User: The target is an RNA polymerase sigma factor 70 region 4 type 2 domain-containing protein from Planctomycetota: MNFEAKEGFAGTDAAEQKYKTLKMAIVSLTPFDRNVLQLRWADNLSRHETASVLSRDPASVLAAENRLRSWMRERIKVAELALI

The starting design is this nanobody: QVQLQESGGGLVQAGGSLRLSCAASRSISFLISLNWYRQPPGMQRELVATIFPDGETAYADSVKGRFTISRDRARNTVYLQMNSLKPEDTGVYYCNAERLHVVGLSKEDYWGQGTQVTVSS

Folding the sequences together gives this model.
């Protein structure tokens, strides 16, 4: 283990809580919807690129995107999921 | 693939200041935290400062009041402003990003190569 200030460092506790919160929100998604979430939002692939990687119709990816947008409105803001 | 590149290290006298930069090759989604670590000579790497996506920050006790972590979203860059430097701040400083890998439900860590900071008395 290369971490030295883990105990008592409030940032470490907050990071772990954030990780658990994100994980719990994602558990409810189907495997296909998780793949679309990863590729479209985490990896910034286009709908066409995502469809190609998953060997599916772009229409299937769009349907997943719509489900994911609804899911995000209910649980997690996109801005809180994104960006350096 | 996200790549992190640190810069801004160097030699500075005690009481001086340095500003470290860490540039990411692209934006990072599902970010858990952005971190600065340091590894003093002959010692284990230690967490120094953290910034979260919402802008909250956290610091090791040894640097509170002297170091400030910040970011520039437009440049995909995170900074560490180090003031009132002491010889014990000497070490290699590493930039680190943690994000959630959505499919695997696991943490992904990205590390820079490090930048040397040497504080002379």

How does it sit?

Expert: All structures and binding effects here are computed, not measured. Numbering is sequential along each chain, without an antibody scheme.

The binder's CDR3 lays Leu100, Val102 and Leu105 against a helical surface that includes target Tyr19, Leu22, Ile26 and Leu37. Binder Arg99 and Lys107 form salt bridges with target Asp43 and Glu16, respectively. In CDR1, Phe30 rests against target Leu37, Trp41, Ala42 and Leu81, while CDR2 covers the target from Phe9 to Lys18. This design is our template until a better one replaces it.

User: What does R26K+Y59M+K107Y do?

Expert: Predicted binding is far weaker, with no reliable pose. In the template, Arg26 hydrogen-bonds to the backbone of target Ala42, Tyr59 grazes target Phe9, and Lys107 pairs with target Glu16. Tyrosine cannot keep that salt bridge, a plausible cost, but the substitutions are not separated.

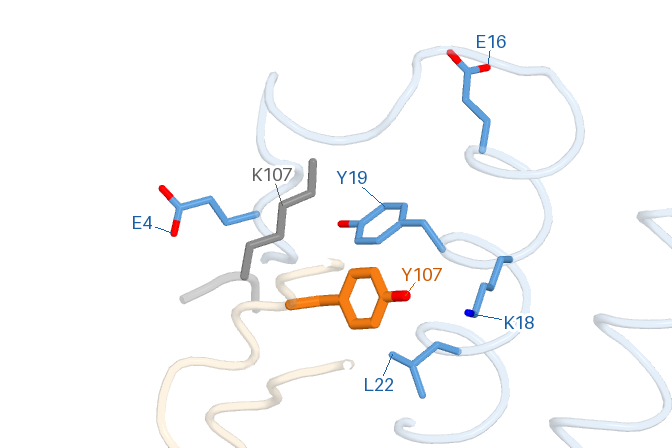
K107Y near target Glu16 and Tyr19, with the old side chain gray, the new one orange and target residues blue. These views use one predicted model apiece and draw its polar contacts as dashes; only those that persist from model to model count as bonds in the text.

User: And I28T?

Expert: Predicted binding is about the same, so the template stays. Both side chains only brush target Ala82, Leu83 and Ile84, which may explain why a more polar residue is tolerated.

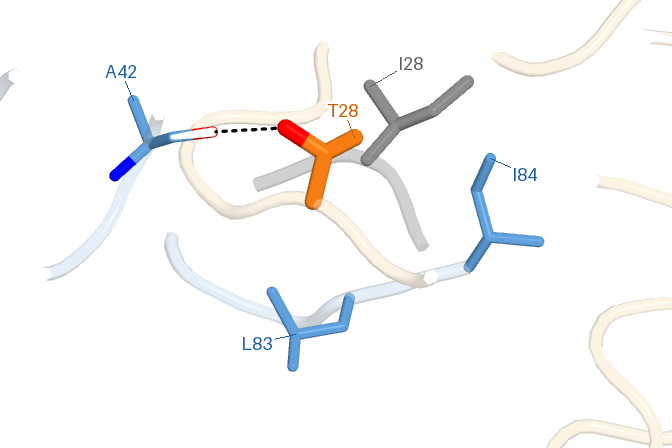
I28T beside target Ala42, Leu83 and Ile84.

User: What about S27L?

Expert: It makes little difference to predicted binding and is not kept. Serine touches target Leu83, whereas leucine touches neighbouring Ile84, apparently an even trade.

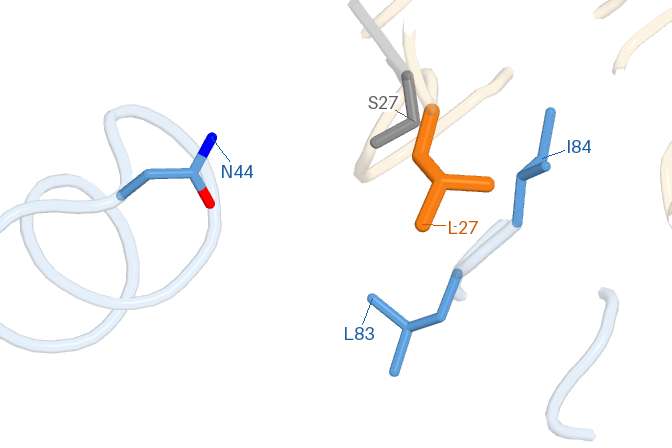
S27L with target Asn44, Leu83 and Ile84.

User: How does V102A fare?

Expert: This design is predicted to bind better and becomes the template. Alanine keeps valine's contacts with target Ile26, Leu37 and Gln38, including the backbone hydrogen bond to Gln38, and gives up target Arg34. The smaller side chain may fit more comfortably between the helices.

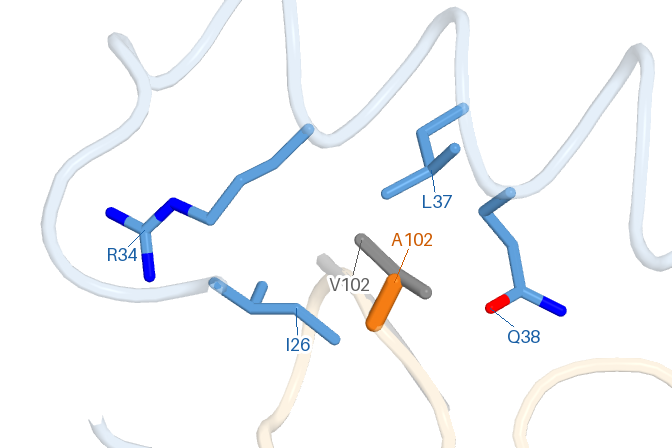
V102A among target Ile26, Arg34, Leu37 and Gln38.

User: What happens with L100F?

Expert: Predicted binding is weaker, so leucine stays. Both residues contact target Tyr19, Leu22, Lys23 and Ile26, but with phenylalanine, binder Ala102 stops packing against target Gln38. The rigid ring may displace the loop, and new contacts with target Lys6 evidently do not compensate.

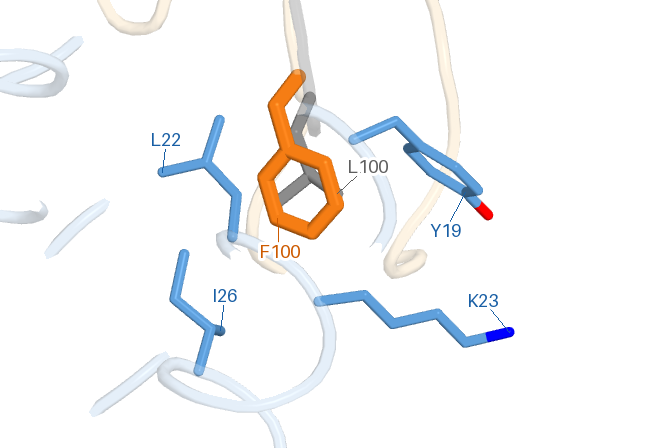
L100F against target Tyr19, Leu22, Lys23 and Ile26.

User: And F52W+D54W?

Expert: The pair is predicted to bind worse and is dropped. In the template, Phe52 covers target Gly11, Ala14, Ala15 and Lys18, and binder Asp54 forms a salt bridge with that lysine. The pose now shifts, taking Trp52 to the patch around target Leu22 and Trp54 toward target Leu37 and Trp71. Added bulk or the lost charge could be responsible.

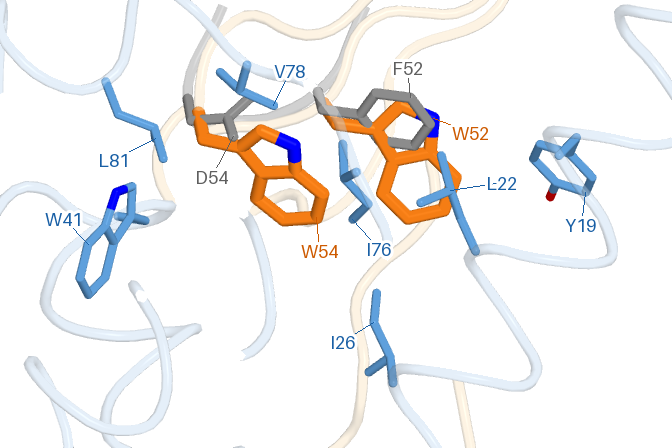
F52W+D54W near target Tyr19, Leu22, Ile26 and Leu81, with the old binder overlaid.

User: What about I28L+F52L?

Expert: Predicted binding holds roughly level, and the template is unchanged. Binder position 28 loses its faint touch on target Ala82. Leu52 keeps target Ala14, Ala15 and Lys18 while losing Gly11, suggesting that this patch does not require an aromatic ring.

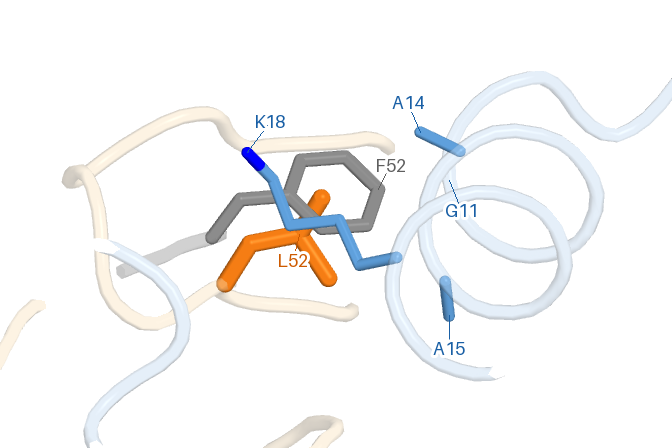
F52L with target Gly11, Ala14, Ala15 and Lys18.

User: How does F52T+H101L do?

Expert: It is predicted to bind far worse and is set aside, with no dependable pose. Threonine may be too small and polar to cover the target alanines under binder Phe52, while leucine replaces a histidine resting on target Gln38. Either could matter.

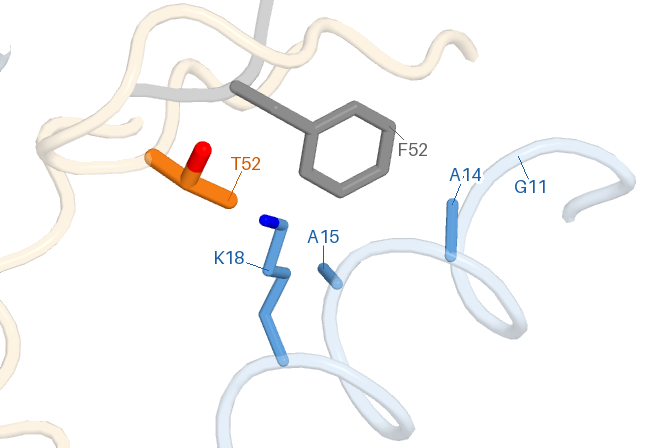
F52T near target Gly11, Ala14, Ala15 and Lys18.

User: And I32V?

Expert: Predicted binding weakens, so isoleucine remains. Valine still touches target Ala15 and Tyr19, but binder Lys107 loses its salt bridge with target Glu16. The shorter side chain may support this region less well.

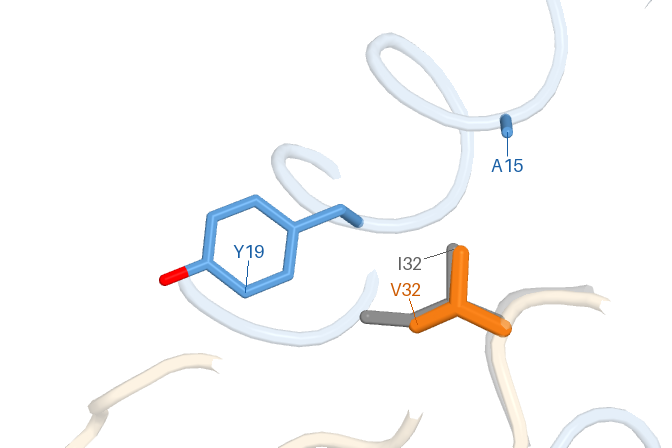
I32V beside target Ala15 and Tyr19.

User: What does D54E+K107F do?

Expert: Predicted binding is much weaker, and the template stands. No trustworthy pose emerges. Binder Asp54 and Lys107 normally pair with target Lys18 and Glu16. Glutamate preserves its charge while phenylalanine removes one, making position 107 the likelier cause, though this is unproven.

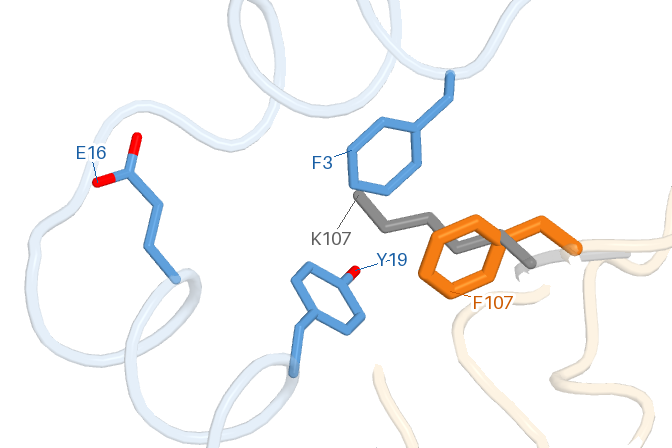
K107F with target Phe3, Glu16 and Tyr19.

User: What about L100R?

Expert: This substitution is predicted to bind far worse and is rejected. The binder has no convincing placement. Leu100 sits in a largely nonpolar patch at target Tyr19, Leu22 and Ile26, where arginine would probably bury a positive charge beside target Lys23.

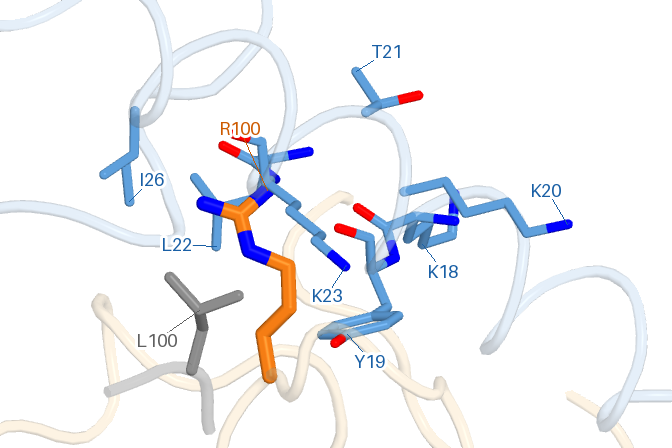
L100R overlaid on the template's pose, near target Tyr19, Leu22, Lys23 and Ile26.

User: And V103P?

Expert: Predicted binding barely moves, so valine stays. Proline keeps the contacts with target Asn35 and Gln38. Binder Leu105 gains target Arg34 while binder Ala102 loses packing on target Gln38, changes that may cancel.

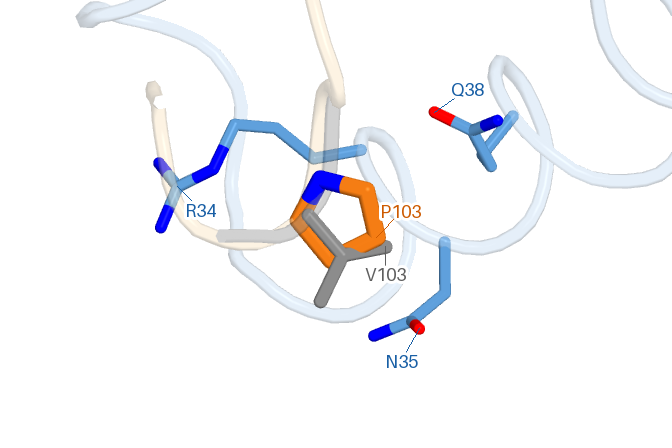
V103P beside target Arg34, Asn35 and Gln38.

User: How does R99Y+D109Q fare?

Expert: Predicted binding is stronger, and both substitutions join the template. Arg99's salt bridge with target Asp43 disappears, and neither new residue holds a steady target contact. Binder Leu105 gains target Val27, while binder Leu100 loses target Ile26. These contacts do not explain the gain.

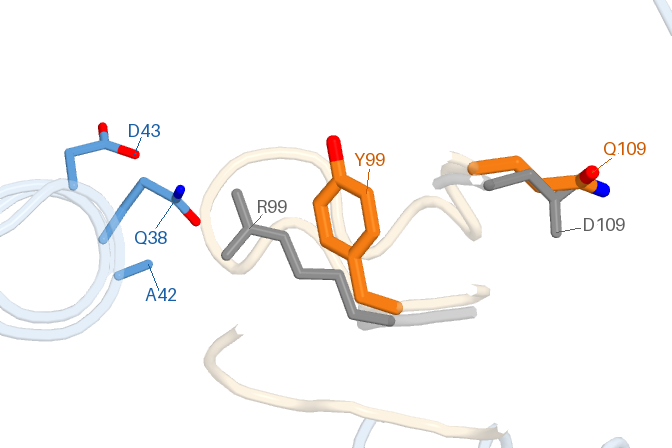
R99Y+D109Q with target Gln38, Ala42 and Asp43.

User: What does A102V do here?

Expert: The reversal is predicted to bind worse, so alanine stays. Valine adds contact with target Leu37 but loses the backbone hydrogen bond to target Gln38. The starting valine makes that bond, so crowding is a more consistent explanation than bond loss alone.

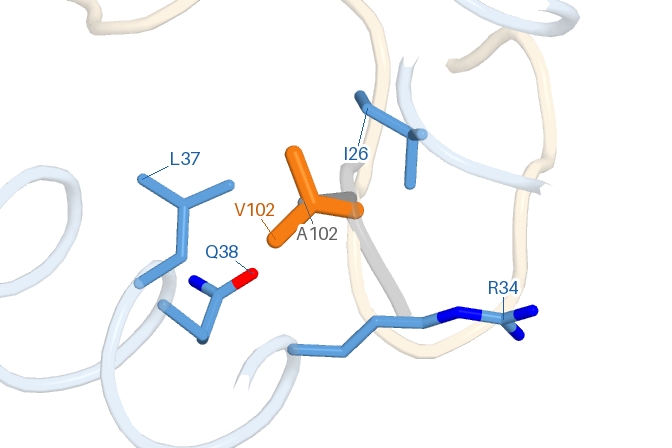
A102V among target Ile26, Arg34, Leu37 and Gln38.

User: And A58F+E98A+G104S?

Expert: This design is predicted to bind better and takes over as template. Where Ala58 reaches only target Phe9, Phe58 also spreads across target Ala10, Gly11 and Ala14. Binder position 98 loses a glancing contact with target Ala15, and position 104 has no lasting contact either way. The ring's wider nonpolar coverage is a plausible cause, but no design isolates it.

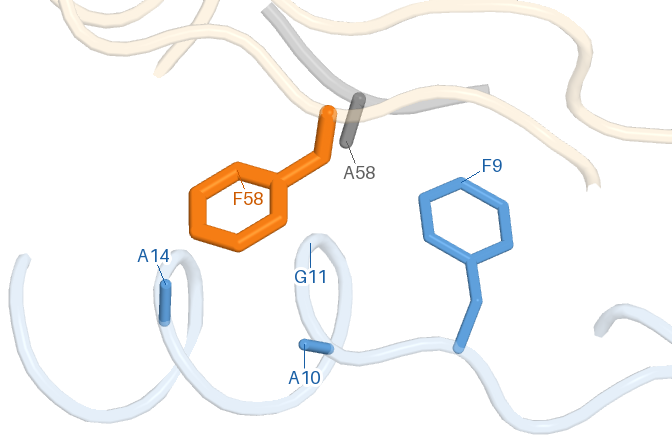
A58F against target Phe9, Ala10, Gly11 and Ala14.

User: What about A98E+A102V+Q109D?

Expert: Predicted binding is weaker, and none is kept. Glu98 only skims target Ala15, Val102 again loses the hydrogen bond to target Gln38, and Asp109 lacks the bond that Gln109 makes in this template to the backbone of target Met1. Valine's effect alone may account for the result.

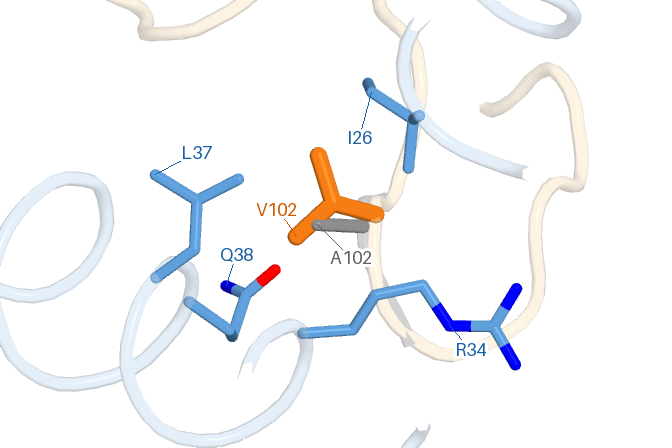
A102V with target Ile26, Arg34, Leu37 and Gln38.

User: What happens with L31D+Y99R?

Expert: The pair is predicted to bind far worse and is discarded. Binder Leu31 normally lies lightly against target Glu80 and Ala82 to Ile84, while Tyr99 has no stable partner. The pose shifts, bringing both new residues near target Ser55. Binder Ser29 loses target Trp41 and Ala42, and binder Phe30 loses target Leu81.

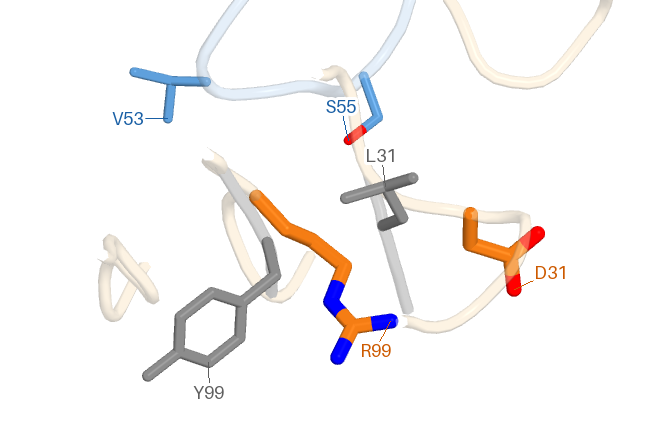
L31D+Y99R near target Val53 and Ser55, with the old binder overlaid.

User: And L31D alone?

Expert: Predicted binding is again far weaker, with no reliable pose, so leucine stays. Aspartate therefore does damage without Y99R. Despite leucine's light contacts, a negative charge may be poorly tolerated beside target Glu80 and its nonpolar neighbours, or may reshape CDR1.

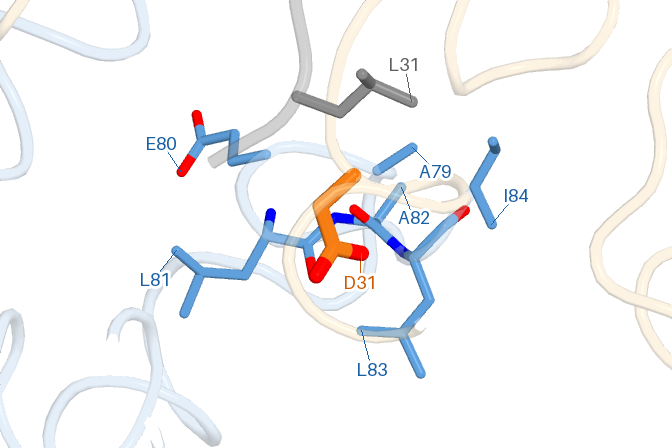
L31D overlaid on the template's pose, near target Glu80, Ala82, Leu83 and Ile84.

User: Which design is best overall?

Expert: The template carrying A58F+E98A+R99Y+V102A+G104S+D109Q is predicted to bind far better than the start, with a confidently modelled interface.

Its sequence is: QVQLQESGGGLVQAGGSLRLSCAASRSISFLISLNWYRQPPGMQRELVATIFPDGETFYADSVKGRFTISRDRARNTVYLQMNSLKPEDTGVYYCNAAYLHAVSLSKEQYWGQGTQVTVSS

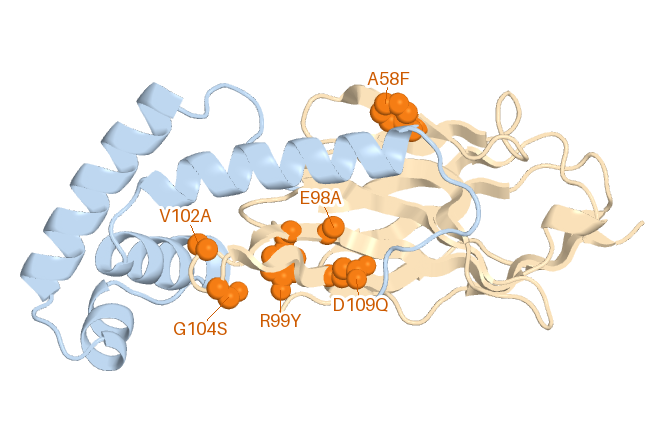
The whole final complex, with the target pale blue, the binder pale orange and side chains that differ from the start as orange spheres.

User: What does this target want from a binder?

Expert: The predictions favor closely fitted nonpolar side chains, flanked by salt bridges. In CDR3, that means Leu100 and Leu105 along the target helix bearing Tyr19 and Lys23, and a small Ala102 whose backbone bonds to target Gln38. In CDR1, Phe30 covers target Leu37 and Leu81, Ser29 bonds to the backbone of target Trp41, and Ile32 meets target Ala15 and Tyr19.

In CDR2, phenylalanine or leucine suits position 52, and Phe58 covers the patch around target Phe9, though its benefit is seen only in combination. Binder Asp54 and Lys107 complement target Lys18 and Glu16. Designs replacing them have weaker predicted binding, but always carry other substitutions too. The salt bridge to target Asp43 appears dispensable.

On the binder, the predictions argue against aspartate at 31, arginine or phenylalanine at 100, and valine at 32 or 102, and less certainly against tryptophan or threonine at 52. Positions 27, 28 and 103 tolerate the substitutions tried, without a predicted gain.